A tryptophan on one of the target's helices marks the site this nanobody faces, with charged and polar side chains on the helices and loop around it. The target is a DUF3653 domain-containing protein from Photobacterium, possibly just one domain of it.

Target sequence: MLHESFVKLFWRHFDSINQAAAWFHVRPITIKRWLDGDIDVNPMAEKLLIIRARGYLPDDTRWMGFRVDEERCIIITPEGRVFSPKELDSWALRFD

Starting nanobody: EVQLVESGGGLVQAGGSLRLSCVASGITVSDSAMAWYRQPPGNERDWVATIYKGITVYADSVKGRFTVSRDNAKNTLYLQMNSLEPEDTATYYCWDRFNGIWGQGTLVTVSS

Predicted complex (target, then binder):
Amino acid sequence: MLHESFVKLFWRHFDSINQAAAWFHVRPITIKRWLDGDIDVNPMAEKLLIIRARGYLPDDTRWMGFRVDEERCIIITPEGRVFSPKELDSWALRFD
Amino acid sequence: EVQLVESGGGLVQAGGSLRLSCVASGITVSDSAMAWYRQPPGNERDWVATIYKGITVYADSVKGRFTVSRDNAKNTLYLQMNSLEPEDTATYYCWDRFNGIWGQGTLVTVSS
């Protein structure tokens, strides 16, 4: 993606340099170099950020409209229905 | 020691405008990524806007109404808030994304 697009997406998803460095498993200076355009963003790191922004759902049309809210720990359907992991786990146990 | 001090909050009617300031010491604002966050009464802190070098980015709820800027000579970050709505009522905080430092906040109340 374009450098400015990466920077904007980055700051929408991380509150601090140290948070992002821990998440990408890189040093804080590497994050600064990516944000400044001093080095090209690693293509794998770029893909990871896009995956994070989607909520870790596959890029498959059968998942279209589904979202994960990581902070609330829920999955949201295209119709707006909300399910927690506990709710899904309880429901799934009845199908053995 | 790094300090961020917000000012410019107050009571304003819906549709009005207000400019917040964040004066920094111990850092140079142009060398960092500076942000505004807000905390509505009884709610969590939400991101509002960020400025880093020539790039600005805004939360969807404030895009087109709020403008973040800086004055490097005064080492000061600004938030120009236009077309204020009651939903903008919150304590506004300055945040240094590089050094992890919060200001103390300034209260903005928007009445209908």

All structures and effects described here come from computation, not from experiment. Residues are numbered sequentially along each chain, without an antibody numbering scheme. Each design is a mutation of the parent, meaning the best binder so far, and is compared with it.

## Design 1: Arg97Gln

The binder's Arg97, in CDR3, lies against the target's Trp11 and Asp15 and hydrogen bonds to the backbone of Trp11 and Phe14. Its own backbone pairs with that of target Ile17. Following Arg97Gln, the binder is predicted to bind about as tightly as the parent, which stays in place. Glutamine keeps the packing and the Ile17 pairing, but its side chain bonds to the Asp15 backbone instead. The positive charge appears dispensable.

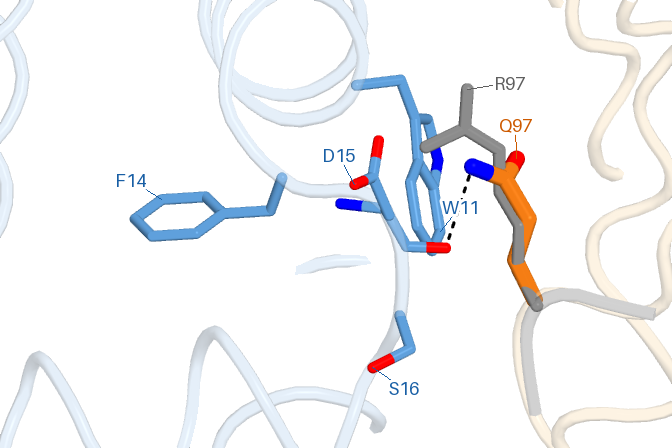
Arg97Gln, with the old side chain in gray, the new one in orange, and target Trp11, Phe14, Asp15 and Ser16 in blue. In every panel, a dashed line is a polar contact in that particular model; the discussion ignores those that don't recur across predictions.

## Design 2: Thr56Ile

Thr56, in the binder's CDR2, only grazes target Lys8. Within the binder, Thr56Ile decreases predicted affinity and is dropped. Isoleucine grazes Lys8 in the same way, so the contacts do not explain the loss.

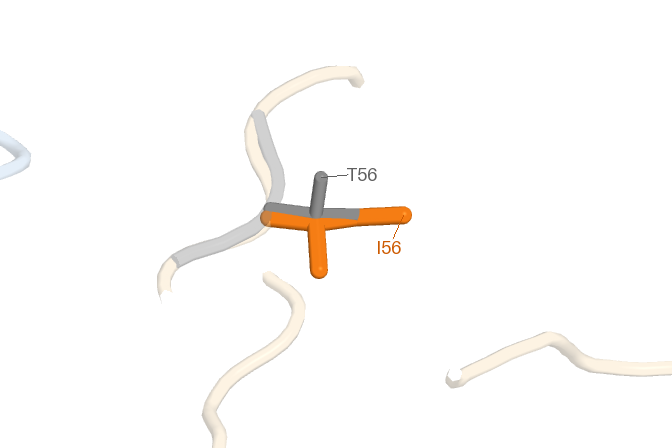
Thr56Ile, with no target residue close enough to be drawn.

## Design 3: Tyr52Asn

The binder's Tyr52, also in CDR2, rests against target Leu35 and hydrogen bonds to Asp36. If Tyr52Asn is introduced, the target is expected to find the binder a far looser partner, so tyrosine stays. The variant cannot be placed reliably on the target. Asparagine can hydrogen bond, but it probably lacks both the reach to Asp36 and the surface to cover Leu35.

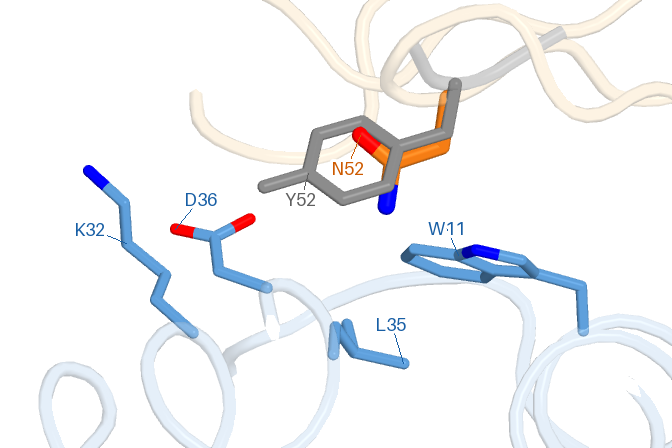
Tyr52Asn, laid onto the parent's pose, with target Trp11, Lys32, Leu35 and Asp36.

## Design 4: Gly100Glu

Gly100, in the binder's CDR3, has no consistent contact with the target. It seems that Gly100Glu is favorable to predicted binding, and this design becomes the parent. Glutamate lies against target Ser16 and Asn18 and hydrogen bonds to both. Asn18 sits near the start of a helix, a setting that generally welcomes a carboxylate, so the gain plausibly comes from engaging a polar patch that glycine leaves unused.

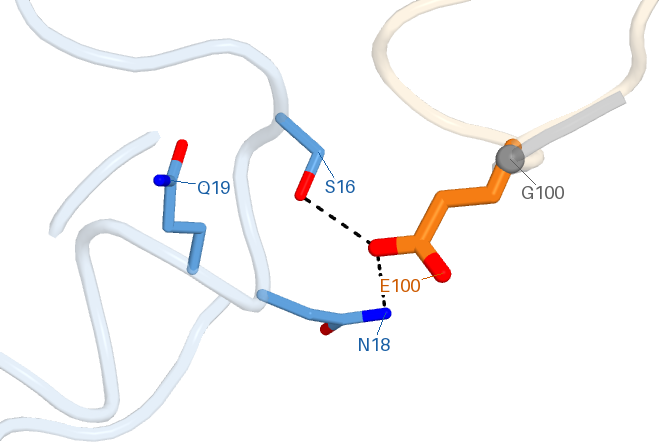
Gly100Glu with target Ser16, Asn18 and Gln19.

## Design 5: Glu100Asn

The binder's new Glu100, bonded to target Ser16 and Asn18, now becomes asparagine. In the Glu100Asn variant, the modelled hold on the target is weaker, and glutamate is retained. Asn100 makes no lasting contact. Nearby, binder Trp95 trades its hydrogen bond to the target's Asp15 backbone for simple packing, while Arg97 loses its packing with Asp15 and its pairing with Ile17. A shorter, neutral side chain seems unable to anchor this part of the loop.

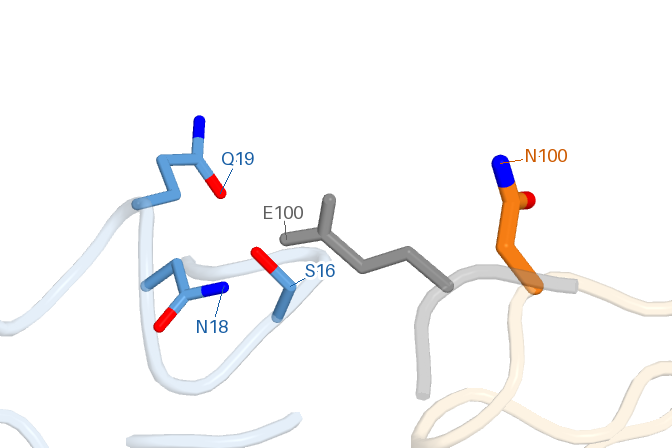
Glu100Asn with target Ser16, Asn18 and Gln19.

## Design 6: Trp95Val

Trp95, at the base of the binder's CDR3, hydrogen bonds to the backbone of target Asp15. Following Trp95Val, the binder should bind about as tightly as before, by prediction, and the parent is kept. Valine has no regular contact with the target. Binder Arg97 gains a salt bridge to Asp15 but loses its Ile17 pairing, and Glu100 lets go of Ser16. The gains and losses may roughly cancel.

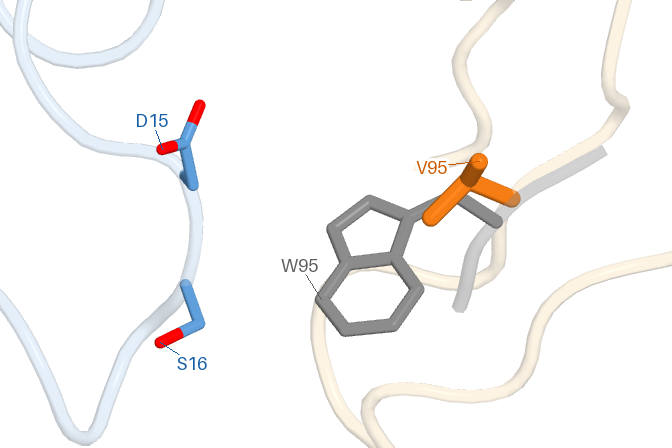
Trp95Val with target Asp15 and Ser16.

## Design 7: Tyr52Leu

Here the binder's Tyr52, which spans target Leu35 and Asp36, is replaced by a purely hydrophobic residue. The Tyr52Leu change sharply decreases computed affinity and is discarded. No dependable binding arrangement emerges. Since neither asparagine nor leucine substitutes, the position likely needs tyrosine's combination of a broad ring and a hydroxyl at its tip.

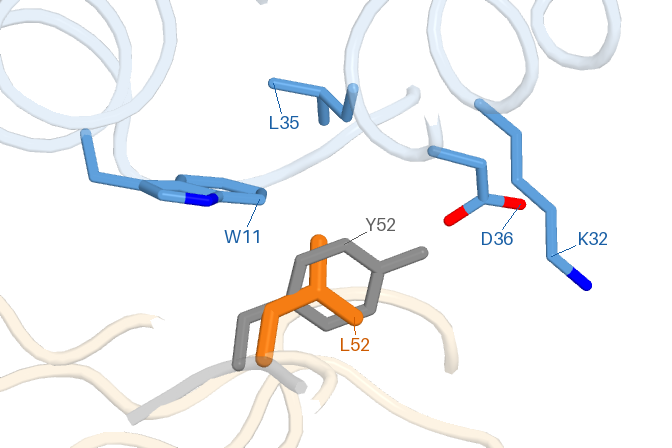
Tyr52Leu with target Trp11, Lys32, Leu35 and Asp36.

## Design 8: Phe98Leu

The binder's Phe98, in CDR3, nestles against target Trp11, Ile17 and Lys32. With Phe98Leu, the target is predicted to find an essentially unchanged partner, and the parent stands. Leucine retains only the Ile17 contact, and binder Arg97 loses a hydrogen bond that it makes to the Asp15 backbone in this parent. The ring apparently contributes less than its contacts suggest.

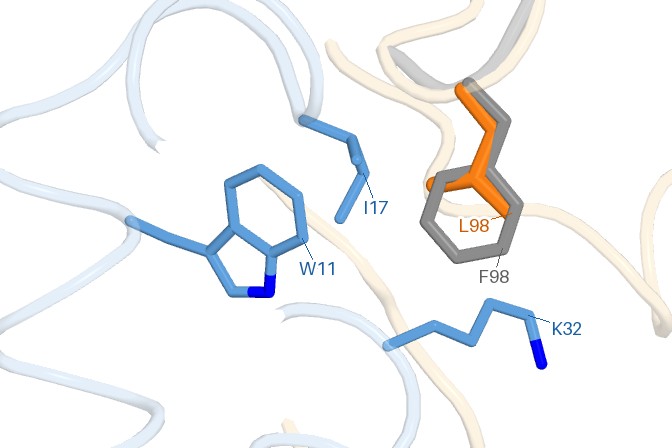
Phe98Leu with target Trp11, Ile17 and Lys32.

## Design 9: Ala33Ile

Ala33, in the binder's CDR1, sets its methyl group against target Trp11. Ala33Ile appears strongly unfavorable to predicted binding and is not carried forward. The model finds no convincing placement for the variant. Isoleucine suits an indole chemically, but there is probably no room for it, and the extra bulk would push the surfaces apart.

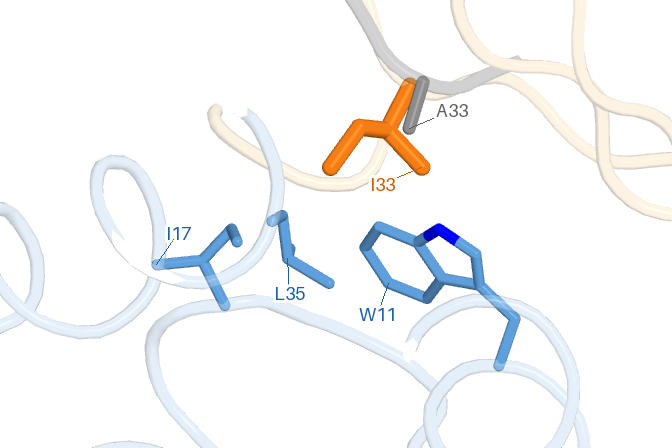
Ala33Ile, laid onto the parent's pose, with target Trp11, Ile17 and Leu35.

## Design 10: Glu100Tyr

This mutation puts an aromatic ring in place of the binder's Glu100, the partner of target Ser16 and Asn18. In the Glu100Tyr variant, the predicted hold is much weaker, so glutamate remains. Tyrosine still touches both residues and hydrogen bonds to the side chain and backbone of Asn18. However, the Ser16 bond is gone, as is the one from binder Arg97 to the Asp15 backbone. These changes hardly account for so large a drop, and the missing carboxylate or the added bulk may matter more.

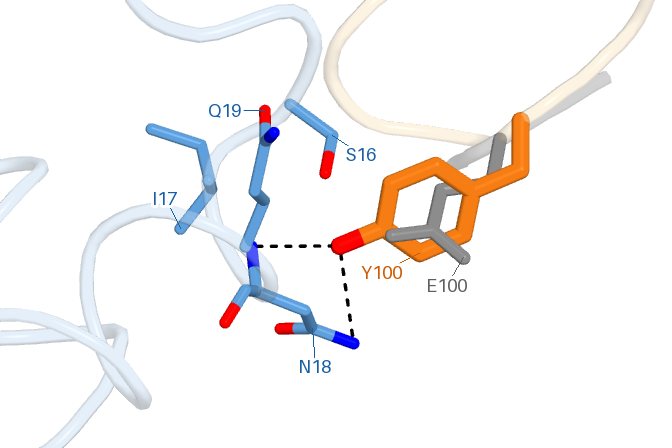
Glu100Tyr with target Ser16, Ile17, Asn18 and Gln19.

## Design 11: Arg97Gly

In the current parent, binder Arg97 lies against target Trp11 and Asp15, bonds to the backbone of Trp11, Phe14 and Asp15, and pairs with Ile17. Following Arg97Gly, the binder is predicted to bind more tightly, and this design becomes the parent. Only the backbone pairing with Ile17 survives, so the contacts alone do not explain the gain. Perhaps a long side chain here, whether arginine or glutamine, costs as much to bury as it returns, while glycine lets the loop settle more comfortably.

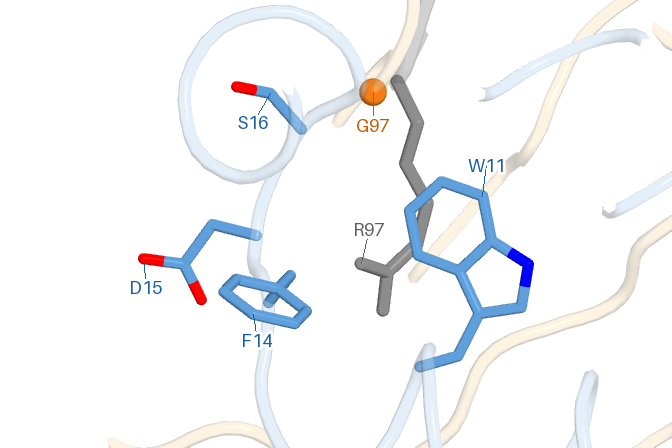
Arg97Gly with target Trp11, Phe14, Asp15 and Ser16.

## Design 12: Glu100Tyr with Gly97

In the Gly97 parent, binder Glu100 still hydrogen bonds to target Ser16 and Asn18. In this background, Glu100Tyr greatly decreases predicted affinity and is again set aside. Tyrosine touches both residues but bonds only to Asn18, as before. The penalty therefore does not seem to depend on Arg97, which points to a preference at position 100 itself.

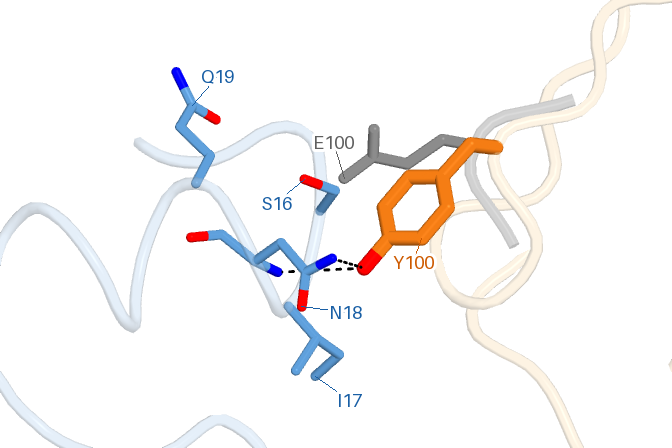
Glu100Tyr in the Gly97 binder, with target Ser16, Ile17, Asn18 and Gln19.

## Design 13: Asn99Arg

Asn99, in the binder's CDR3, makes no persistent contact with the target. If Asn99Arg is built in, the target is expected to find much the same partner, and the parent is retained. Arginine finds nothing to hold either, presumably because this position faces solvent.

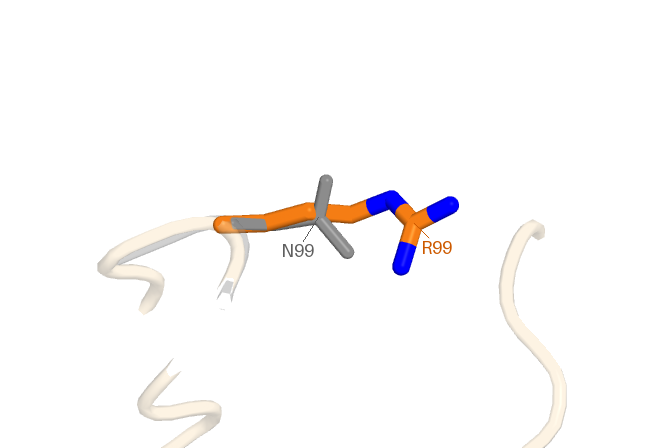
Asn99Arg, with no target residue near enough to be drawn.

## Design 14: Lys53Tyr

The binder's Lys53, in CDR2, forms a salt bridge with target Asp36, although it also lies near the positive Lys32. Lys53Tyr seems highly unfavorable to modelled binding, so lysine stays. The variant has no well-defined position on the target. The salt bridge probably outweighs any repulsion from Lys32, though the ring may also simply fit badly.

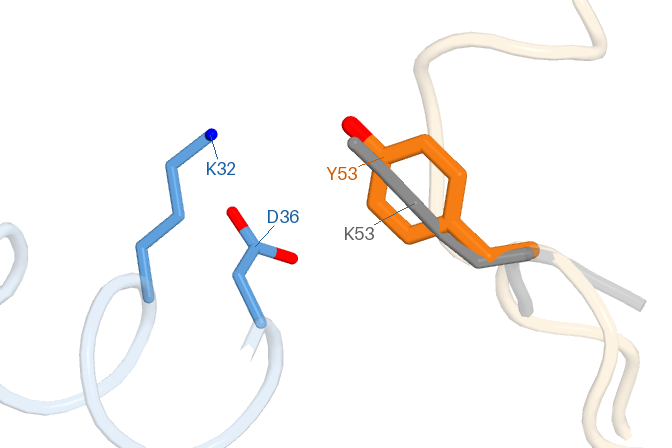
Lys53Tyr, laid onto the parent's pose, with target Lys32 and Asp36.

## Design 15: Tyr58Leu

Tyr58, in the binder's CDR2, hydrogen bonds to target Arg12 through its backbone. In the Tyr58Leu variant, the computed hold is about the same, and the parent is unchanged. Leucine preserves the bond, as one would expect of a main-chain interaction.

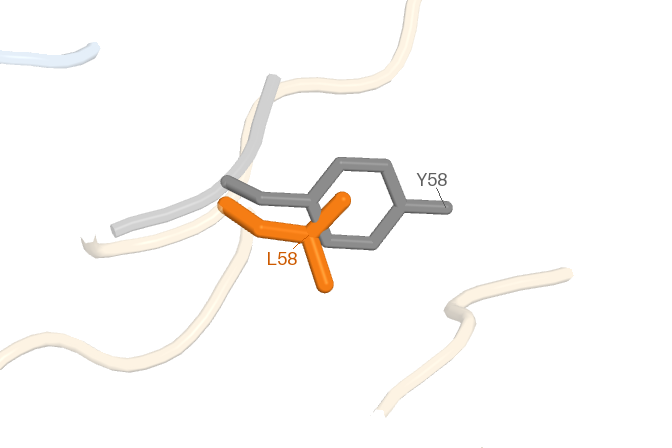
Tyr58Leu, with no target residue close enough to be drawn.

## Design 16: Phe98Val

Binder Phe98 still touches target Trp11, Ile17 and Lys32 in this parent. Following Phe98Val, the binder is predicted to bind about as tightly, and phenylalanine is kept. Valine merely brushes Ile17 and Asn18. Together with the leucine result, this suggests that the interface depends little on the size of this hydrophobic side chain.

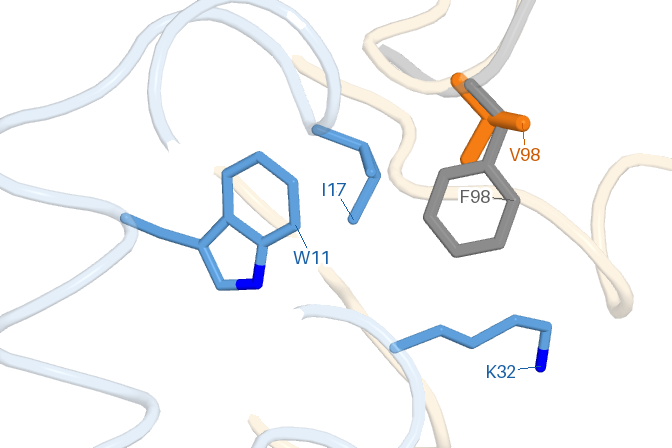
Phe98Val with target Trp11, Ile17 and Lys32.

## The resulting binder

The best design overall carries Gly100Glu and Arg97Gly. It is predicted to bind far better than the starting nanobody, although its modelled interface is only moderately confident.

Final sequence: EVQLVESGGGLVQAGGSLRLSCVASGITVSDSAMAWYRQPPGNERDWVATIYKGITVYADSVKGRFTVSRDNAKNTLYLQMNSLEPEDTATYYCWDGFNEIWGQGTLVTVSS

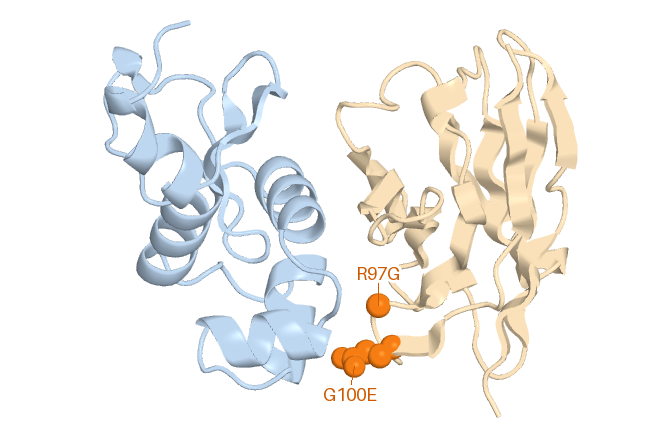
The final complex, with the target in pale blue, the binder in pale orange and the side chains that differ from the start as orange spheres.

## What this target wants

The predictions favor a close fit around the target's Trp11, which binder Ala33, Thr50, Tyr52 and Phe98 surround. Position 33 does best kept small. At target Leu35 and Asp36, they favor tyrosine at binder position 52 and a positively charged lysine at 53. In CDR3, they favor glycine at 97, pairing with target Ile17 through the backbone alone, and glutamate at 100, reaching Ser16 and Asn18.

The rest of the modelled interface includes binder Ile55 and Val57 along the target helix from Glu4 to Arg12, Trp47 and an Asp60 salt bridge at Arg12, and Tyr37 at Asp15. These positions are not mutated here, so their importance is untested. Binder positions 58, 95, 98 and 99 tolerate the replacements tried, without predicted gain.

The predictions argue against bulk at 33, giving up Tyr52 or Lys53, isoleucine at 56, and asparagine or tyrosine at 100. They also caution against judging a side chain by how much it touches, since Tyr100 contacts the target well yet fares badly, while Gly97 sheds contacts and fares better.